# Fitting a nanobody to a bacterial monooxygenase

A binder at this site on a bacterial antibiotic biosynthesis monooxygenase faces a mixed surface, where hydrophobic side chains lie among charged residues and exposed backbone. The chemical problem is to cover the nonpolar patches without leaving buried polar groups short of partners.

Target sequence: MTGAAPARFYLSGRLLCASSDEAEIVARHLTEHICLSRAESGCLSFEVTQEGDPLVWRVEECFTDRAAFELHQTRARASDWGRATSAIARVYESWEAQAEDPGAEISG

Starting nanobody (VHH): QVQLQESGGGLVQAGGSLRLSCAASAADFTFKLMGWYRQAPGKERAAAAAATNNGYTWAADSVKGRFTISRDNAKNTVYLQMNSLKPEDTAVYYCAALGPDSWYFTYWGQGTQVTVSS

Predicted starting complex, target first:
Amino acid sequence: MTGAAPARFYLSGRLLCASSDEAEIVARHLTEHICLSRAESGCLSFEVTQEGDPLVWRVEECFTDRAAFELHQTRARASDWGRATSAIARVYESWEAQAEDPGAEISG
Amino acid sequence: QVQLQESGGGLVQAGGSLRLSCAASAADFTFKLMGWYRQAPGKERAAAAAATNNGYTWAADSVKGRFTISRDNAKNTVYLQMNSLKPEDTAVYYCAALGPDSWYFTYWGQGTQVTVSS
Repeated sequence: MTGAAPARFYLSGRLLCASSDEAEIVARHLTEHICLSRAESGCLSFEVTQEGDPLVWRVEECFTDRAAFELHQTRARASDWGRATSAIARVYESWEAQAEDPGAEISG
Repeated sequence: QVQLQESGGGLVQAGGSLRLSCAASAADFTFKLMGWYRQAPGKERAAAAAATNNGYTWAADSVKGRFTISRDNAKNTVYLQMNSLKPEDTAVYYCAALGPDSWYFTYWGQGTQVTVSS
């Protein structure tokens, strides 16, 4: 029996902009938000990409554990990103899984 | 205390239709966002559709064209019309609503089972 690391924390979902103004806010703040998020020691991956619908942004995040995600959440809400995007609707799901058991093959 | 109650689930044959309803009780405000999530056996819970209080709707690619979300803001109720159902739509369906000043859905229903048989 190998000792297991804590379960990783995954988040997937979408930012749903209600207008082009909201999409512009996302685009304006996104590069810094990604950079700061990826710099967190508990952040394993962090992707935000605009979909074919320009008002929709796909979000995929992975953290070493739930505690790492909660620290990320605290920083992000207090950041310029958090203040600027606070009104934008978020349709997210999250789960925990061991590293060798895959969120890797989420069919889309 | 806000509570969400789903109804309308059940057993249906492939190609059939169901309409889910979710009513929020004890809320004296209109939710900015309401939605439907589903969890199939052995899978992660995933968003299926969402609707804002001002008429914008979104549906996941796997159900777009088959599922239609709608809301009655006066009743704090969200609906999911599910057409052309497939066995892979079999899941527990959860209603969700966004609390005030929240980034994430705060209120969740208990879930209603939808089973699609061949």

All structures and outcomes here come from computation, not from experiment. Numbering is sequential along each chain, and edits always refer to the binder.

## 1. W58Y

W58, in the binder's CDR2 loop, rests against target R14, L16 and V91. With tyrosine there, the design is expected to be a weaker binder than the start. Its placement is uncertain, but the smaller ring may cover these strand residues less well.

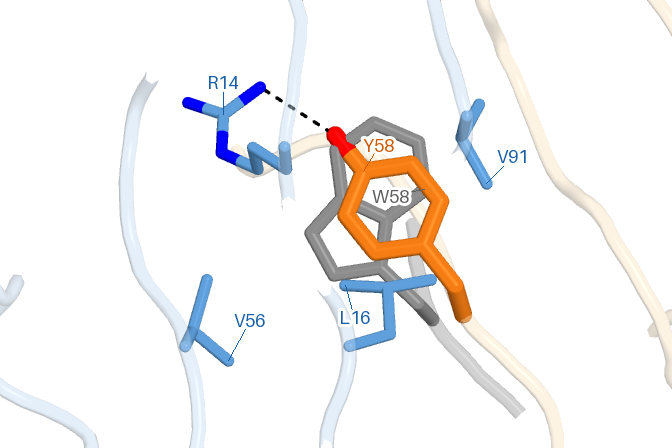
W58Y near target R14, L16 and V91, with the old side chain gray, the new one orange and target residues blue. Only one of the repeated predictions is pictured each time, with dashes for its possible hydrogen bonds; the discussion ignores those that don't recur across predictions.

## 2. W58Y and W103F

The same CDR2 edit is paired with one in CDR3, where W103 meets target A76, R77, G82 and R90. This design comes out far behind in the prediction. No reliable pose emerges, although the larger setback than with W58Y alone suggests an added cost from W103F.

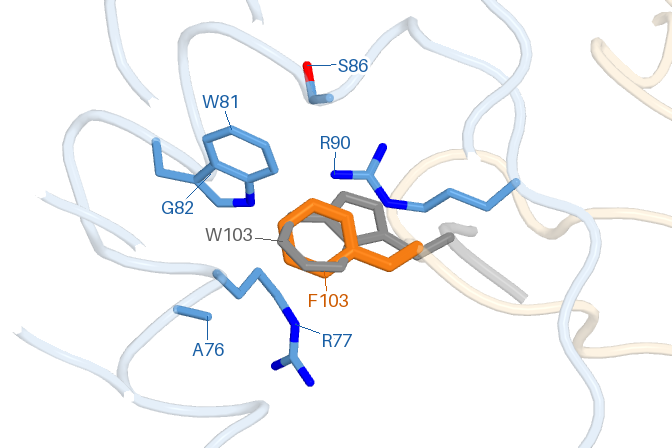
W103F amid target A76, R77, G82 and R90.

## 3. K32R and W103L

K32 in CDR1 touches target A87 and hydrogen-bonds to its backbone. It becomes arginine, while leucine replaces the W103 ring beside target R77 and R90. The modelled interaction gets much weaker. The new contacts cannot be trusted, and lost aromatic surface is only one possible cause.

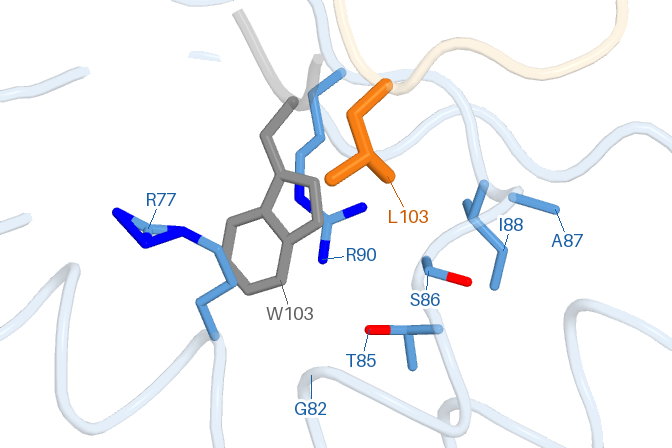
W103L with target R77, G82, S86 and R90.

## 4. K32S and L33V

Both edits shorten CDR1 side chains, K32 at target A87 and L33 at target A89. Together they are expected to reduce affinity greatly. The geometry is unresolved, but the shorter residues may fail to reach this target loop.

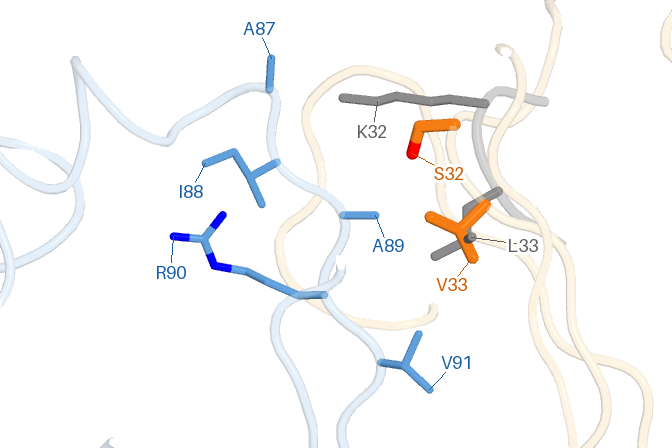
K32S and L33V along target A87, I88 and A89.

## 5. W103Y

Tyrosine replaces the tryptophan that bridges target helix residues A76 and R77 and strand residue R90. This single edit is far inferior by the score. With no dependable structure, we can only infer that a phenol is a poor substitute for the broader indole.

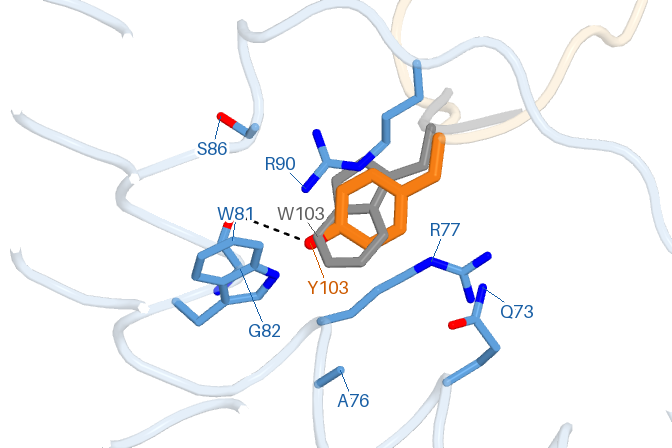
W103Y among target A76, R77, W81 and R90.

## 6. A50F and Y104H

A50 in CDR2 touches target V91, and Y104 in CDR3 lies against target Q73 and Y92. With both edited, the design is expected to be a much weaker binder. Its pose is unclear. Phenylalanine could crowd the strand, histidine could be too polar, or both.

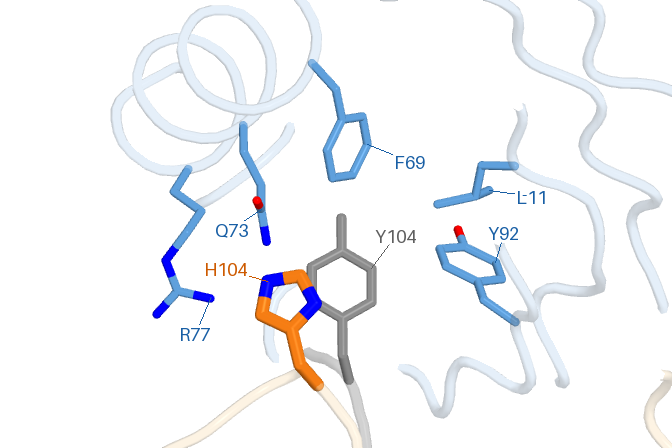
Y104H, overlaid on the earlier design's pose, near target L11, F69, Q73 and Y92.

## 7. W103Q

A flexible amide takes the place of the ring contacting target A76, R77, G82 and R90. The prediction puts this design far behind. It gives no trustworthy contacts, but hydrogen-bonding capacity apparently cannot replace a large, flat surface.

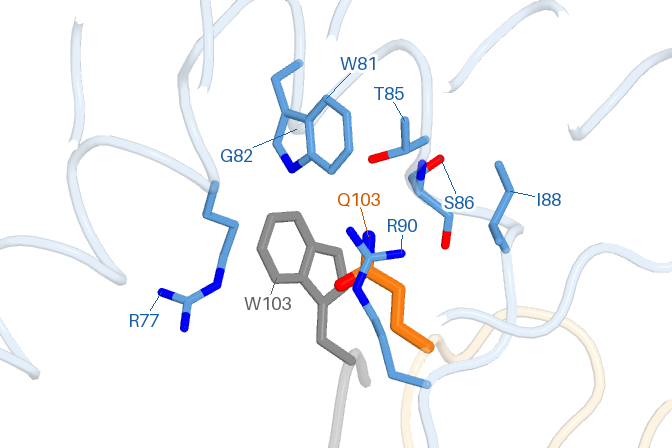
W103Q beside target R77, W81, G82 and R90.

## 8. D101Q

This edit removes the charge of D101 in CDR3, whose backbone hydrogen-bonds to target R77. Predicted affinity is about unchanged, so the start remains the running best. Q101 makes no persistent target contact, suggesting that the original bond contributes little.

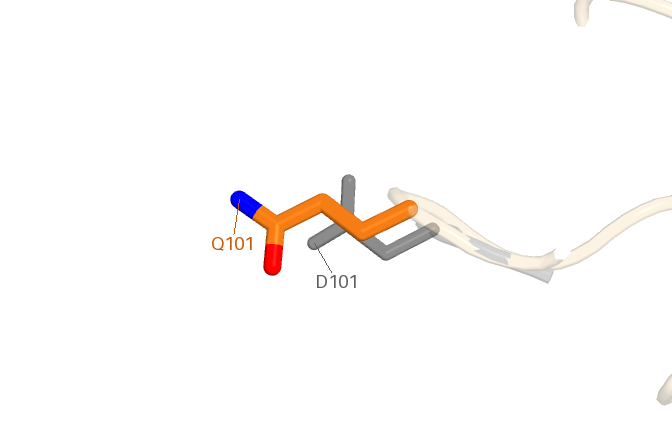
D101Q, with no target residue near enough to draw.

## 9. Y56R and Y104F

Two tyrosines change: Y56 in CDR2, which touches target L16, and Y104, which touches target Q73 and Y92. The pair is expected to enhance affinity, and this design becomes the running best.

R56 forms a salt bridge with target D53, hydrogen-bonds to the target C17 backbone and leans on target L55. F104 keeps the tyrosine's partners and adds target L11 and F69, while binder D101 loses its backbone bond. Removing the hydroxyl plausibly lets the ring settle into a hydrophobic pocket, though neither edit is tested alone.

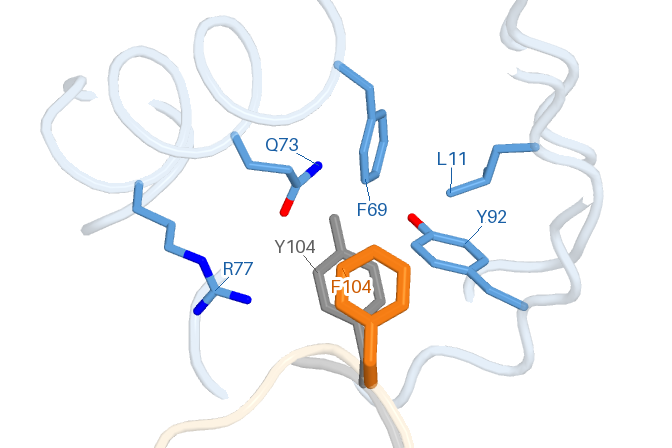
Y104F with target L11, F69, Q73 and Y92.

## 10. L33K and F104V

L33, next to target A89, gains a charge, and F104 gives up the ring that meets target L11, F69, Q73 and Y92. The modelled interaction gets much weaker than in the running best. No convincing pose is found. Burying lysine could be costly, and valine probably underfills the pocket.

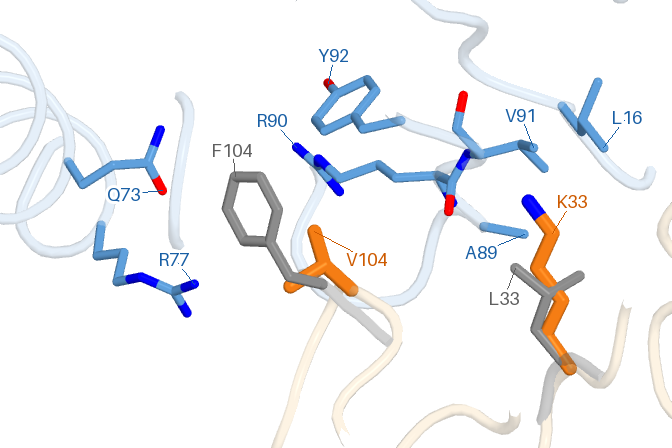
L33K and F104V, overlaid on the earlier design's pose, near target Q73, A89 and Y92.

## 11. W103F and F104Y

W103, beside target R77 and R90, shrinks, and F104 regains its hydroxyl near target L11 and F69. The result is far inferior by the score. F103 touches target R77, S86 and R90, while Y104 retains only target Q73 and Y92. Poorer packing by both rings is a likely explanation.

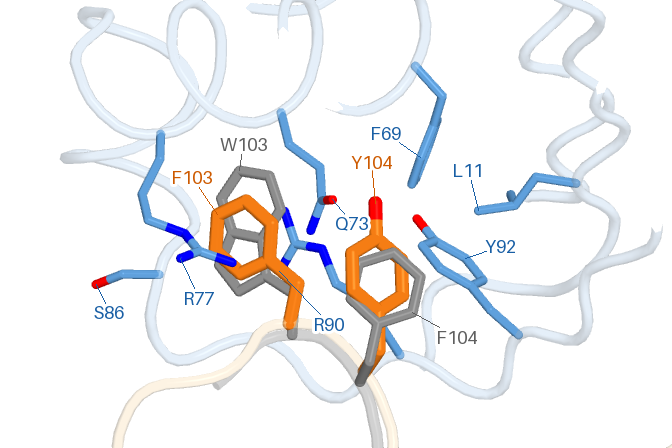
W103F and F104Y among target L11, F69, R77, R90 and Y92.

## 12. L33V and F105W

L33 at target A89 gets smaller, and F105, a CDR3 residue resting on target V91, gets larger. This is expected to reduce affinity sharply. Both new residues keep the same partners, so the contacts do not explain the loss.

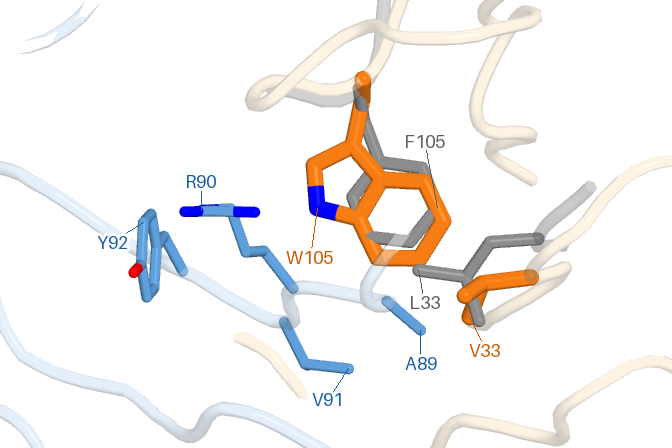
L33V and F105W along target A89, R90, V91 and Y92.

## 13. F104M and F105Y

Methionine replaces F104 in the pocket around target F69, and F105, at target V91, gains a hydroxyl. The design comes out behind in the prediction. M104 keeps only target L11 and Y92, and Y105 merely grazes target R90, V91 and Y92. Looser packing probably outweighs a new contact between binder L33 and target V91.

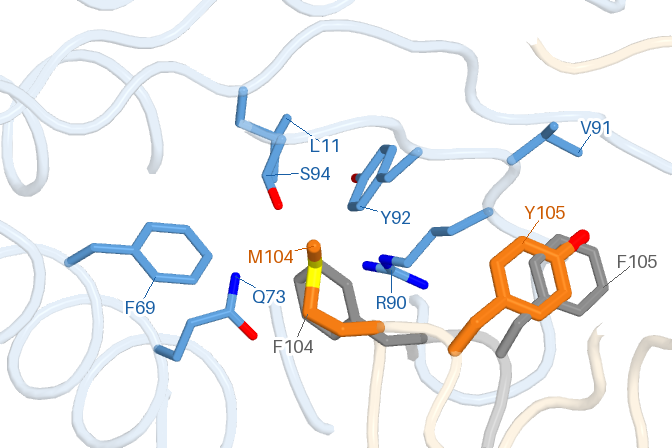
F104M and F105Y near target L11, F69, V91 and Y92.

## 14. F29T and L98Q

Neither F29 in CDR1 nor L98 in CDR3 consistently touches the target. With both made polar, the design is expected to be a stronger binder, and it becomes the running best.

T29 still has no lasting contact, but Q98 hydrogen-bonds to the target R90 backbone. Binder K32 also gains a bond to the target I88 backbone and packing against target I88 and A89. Pairing an amide with exposed backbone may explain the gain, although T29 could help indirectly.

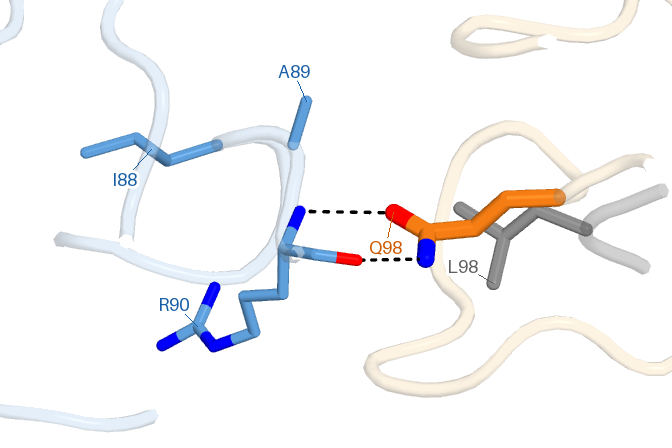
L98Q beside target I88, A89 and R90.

## 15. T52L

T52 in CDR2, which touches target L16, becomes leucine. The modelled interaction gets stronger, and the edit joins the running best.

L52 reaches both L16 and A18 of the target, so a larger nonpolar side chain seems to suit this patch. Shifts elsewhere may contribute too. Binder K32 and D101 form salt bridges with target E22 and R77, respectively, and binder S102 bonds to the target S86 backbone. Meanwhile K32 loses its bonds to the target backbone at S86 and I88, and its packing against target A87.

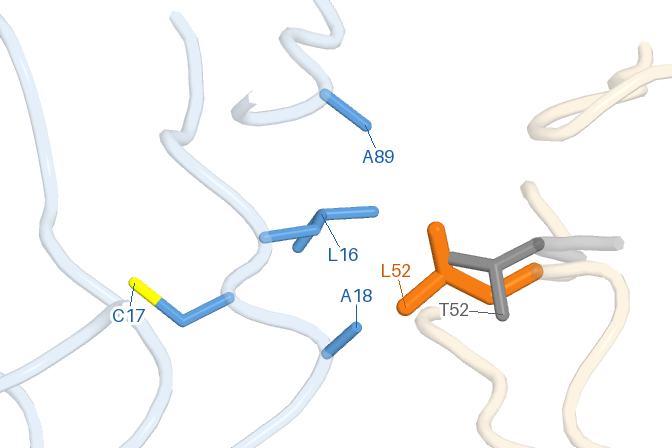
T52L with target L16, C17 and A18.

## 16. R56E and S102E

Glutamate replaces R56, which pairs with target D53 and contacts target C17, A18 and L55. It also replaces S102 in CDR3, which hydrogen-bonds to target S86, I88 and R90. The design comes out about level in the prediction, and the running best is kept.

E56 has no stable partner, E102 only brushes target S86, and the salt bridges of binder K32 and D101 disappear. K32 recovers its earlier loop contacts, which might compensate, but the contacts do not readily explain so little change.

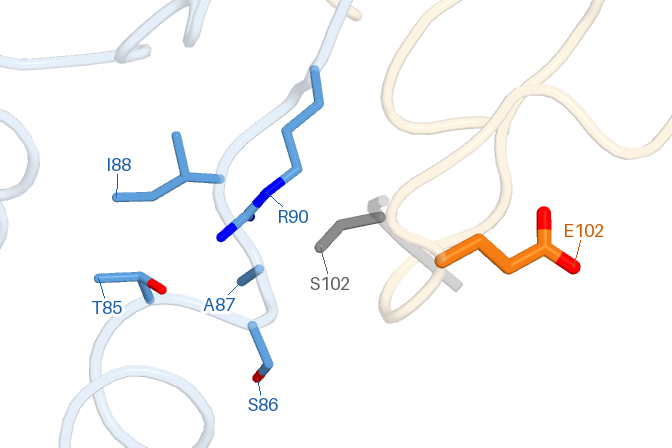
S102E near target S86, I88 and R90.

## What the predictions favor

The best design overall is design 15, which carries F29T, T52L, Y56R, L98Q and Y104F. It is expected to be a much stronger binder than the start, and its interface is modelled with confidence.

Final sequence: QVQLQESGGGLVQAGGSLRLSCAASAADTTFKLMGWYRQAPGKERAAAAAALNNGRTWAADSVKGRFTISRDNAKNTVYLQMNSLKPEDTAVYYCAAQGPDSWFFTYWGQGTQVTVSS

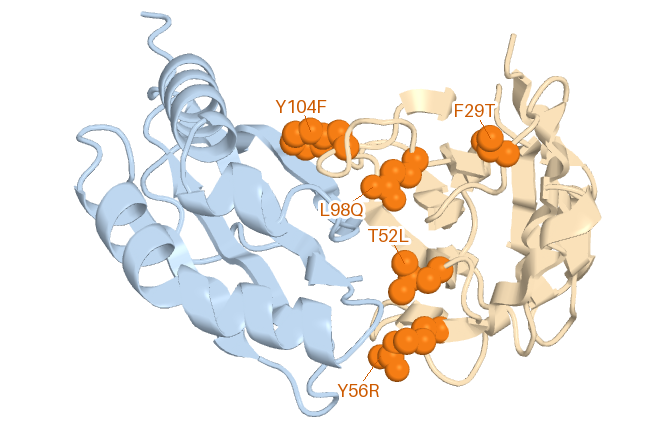
The final complex, with the target pale blue, the binder pale orange and side chains that differ from the start as orange spheres.

The predictions favor an aromatic core on the binder. Single edits support tryptophan at 103, against target R77 and R90, and at 58, over target R14, L16 and V91. Paired edits point, less directly, to phenylalanine at 104 in the pocket of target L11, F69 and Y92, to phenylalanine at 105, and to keeping K32 and L33 beside the target loop.

Around that core, they favor leucine at 52 for the target's L16 and A18 patch, and probably glutamine at 98 for its exposed backbone. Binder R56, D101 and S102 make attractive polar contacts, yet can be replaced with little predicted effect. The changes to avoid are shrinking either tryptophan and, on the evidence of paired edits, shortening the CDR1 contacts or making position 104 smaller or more polar.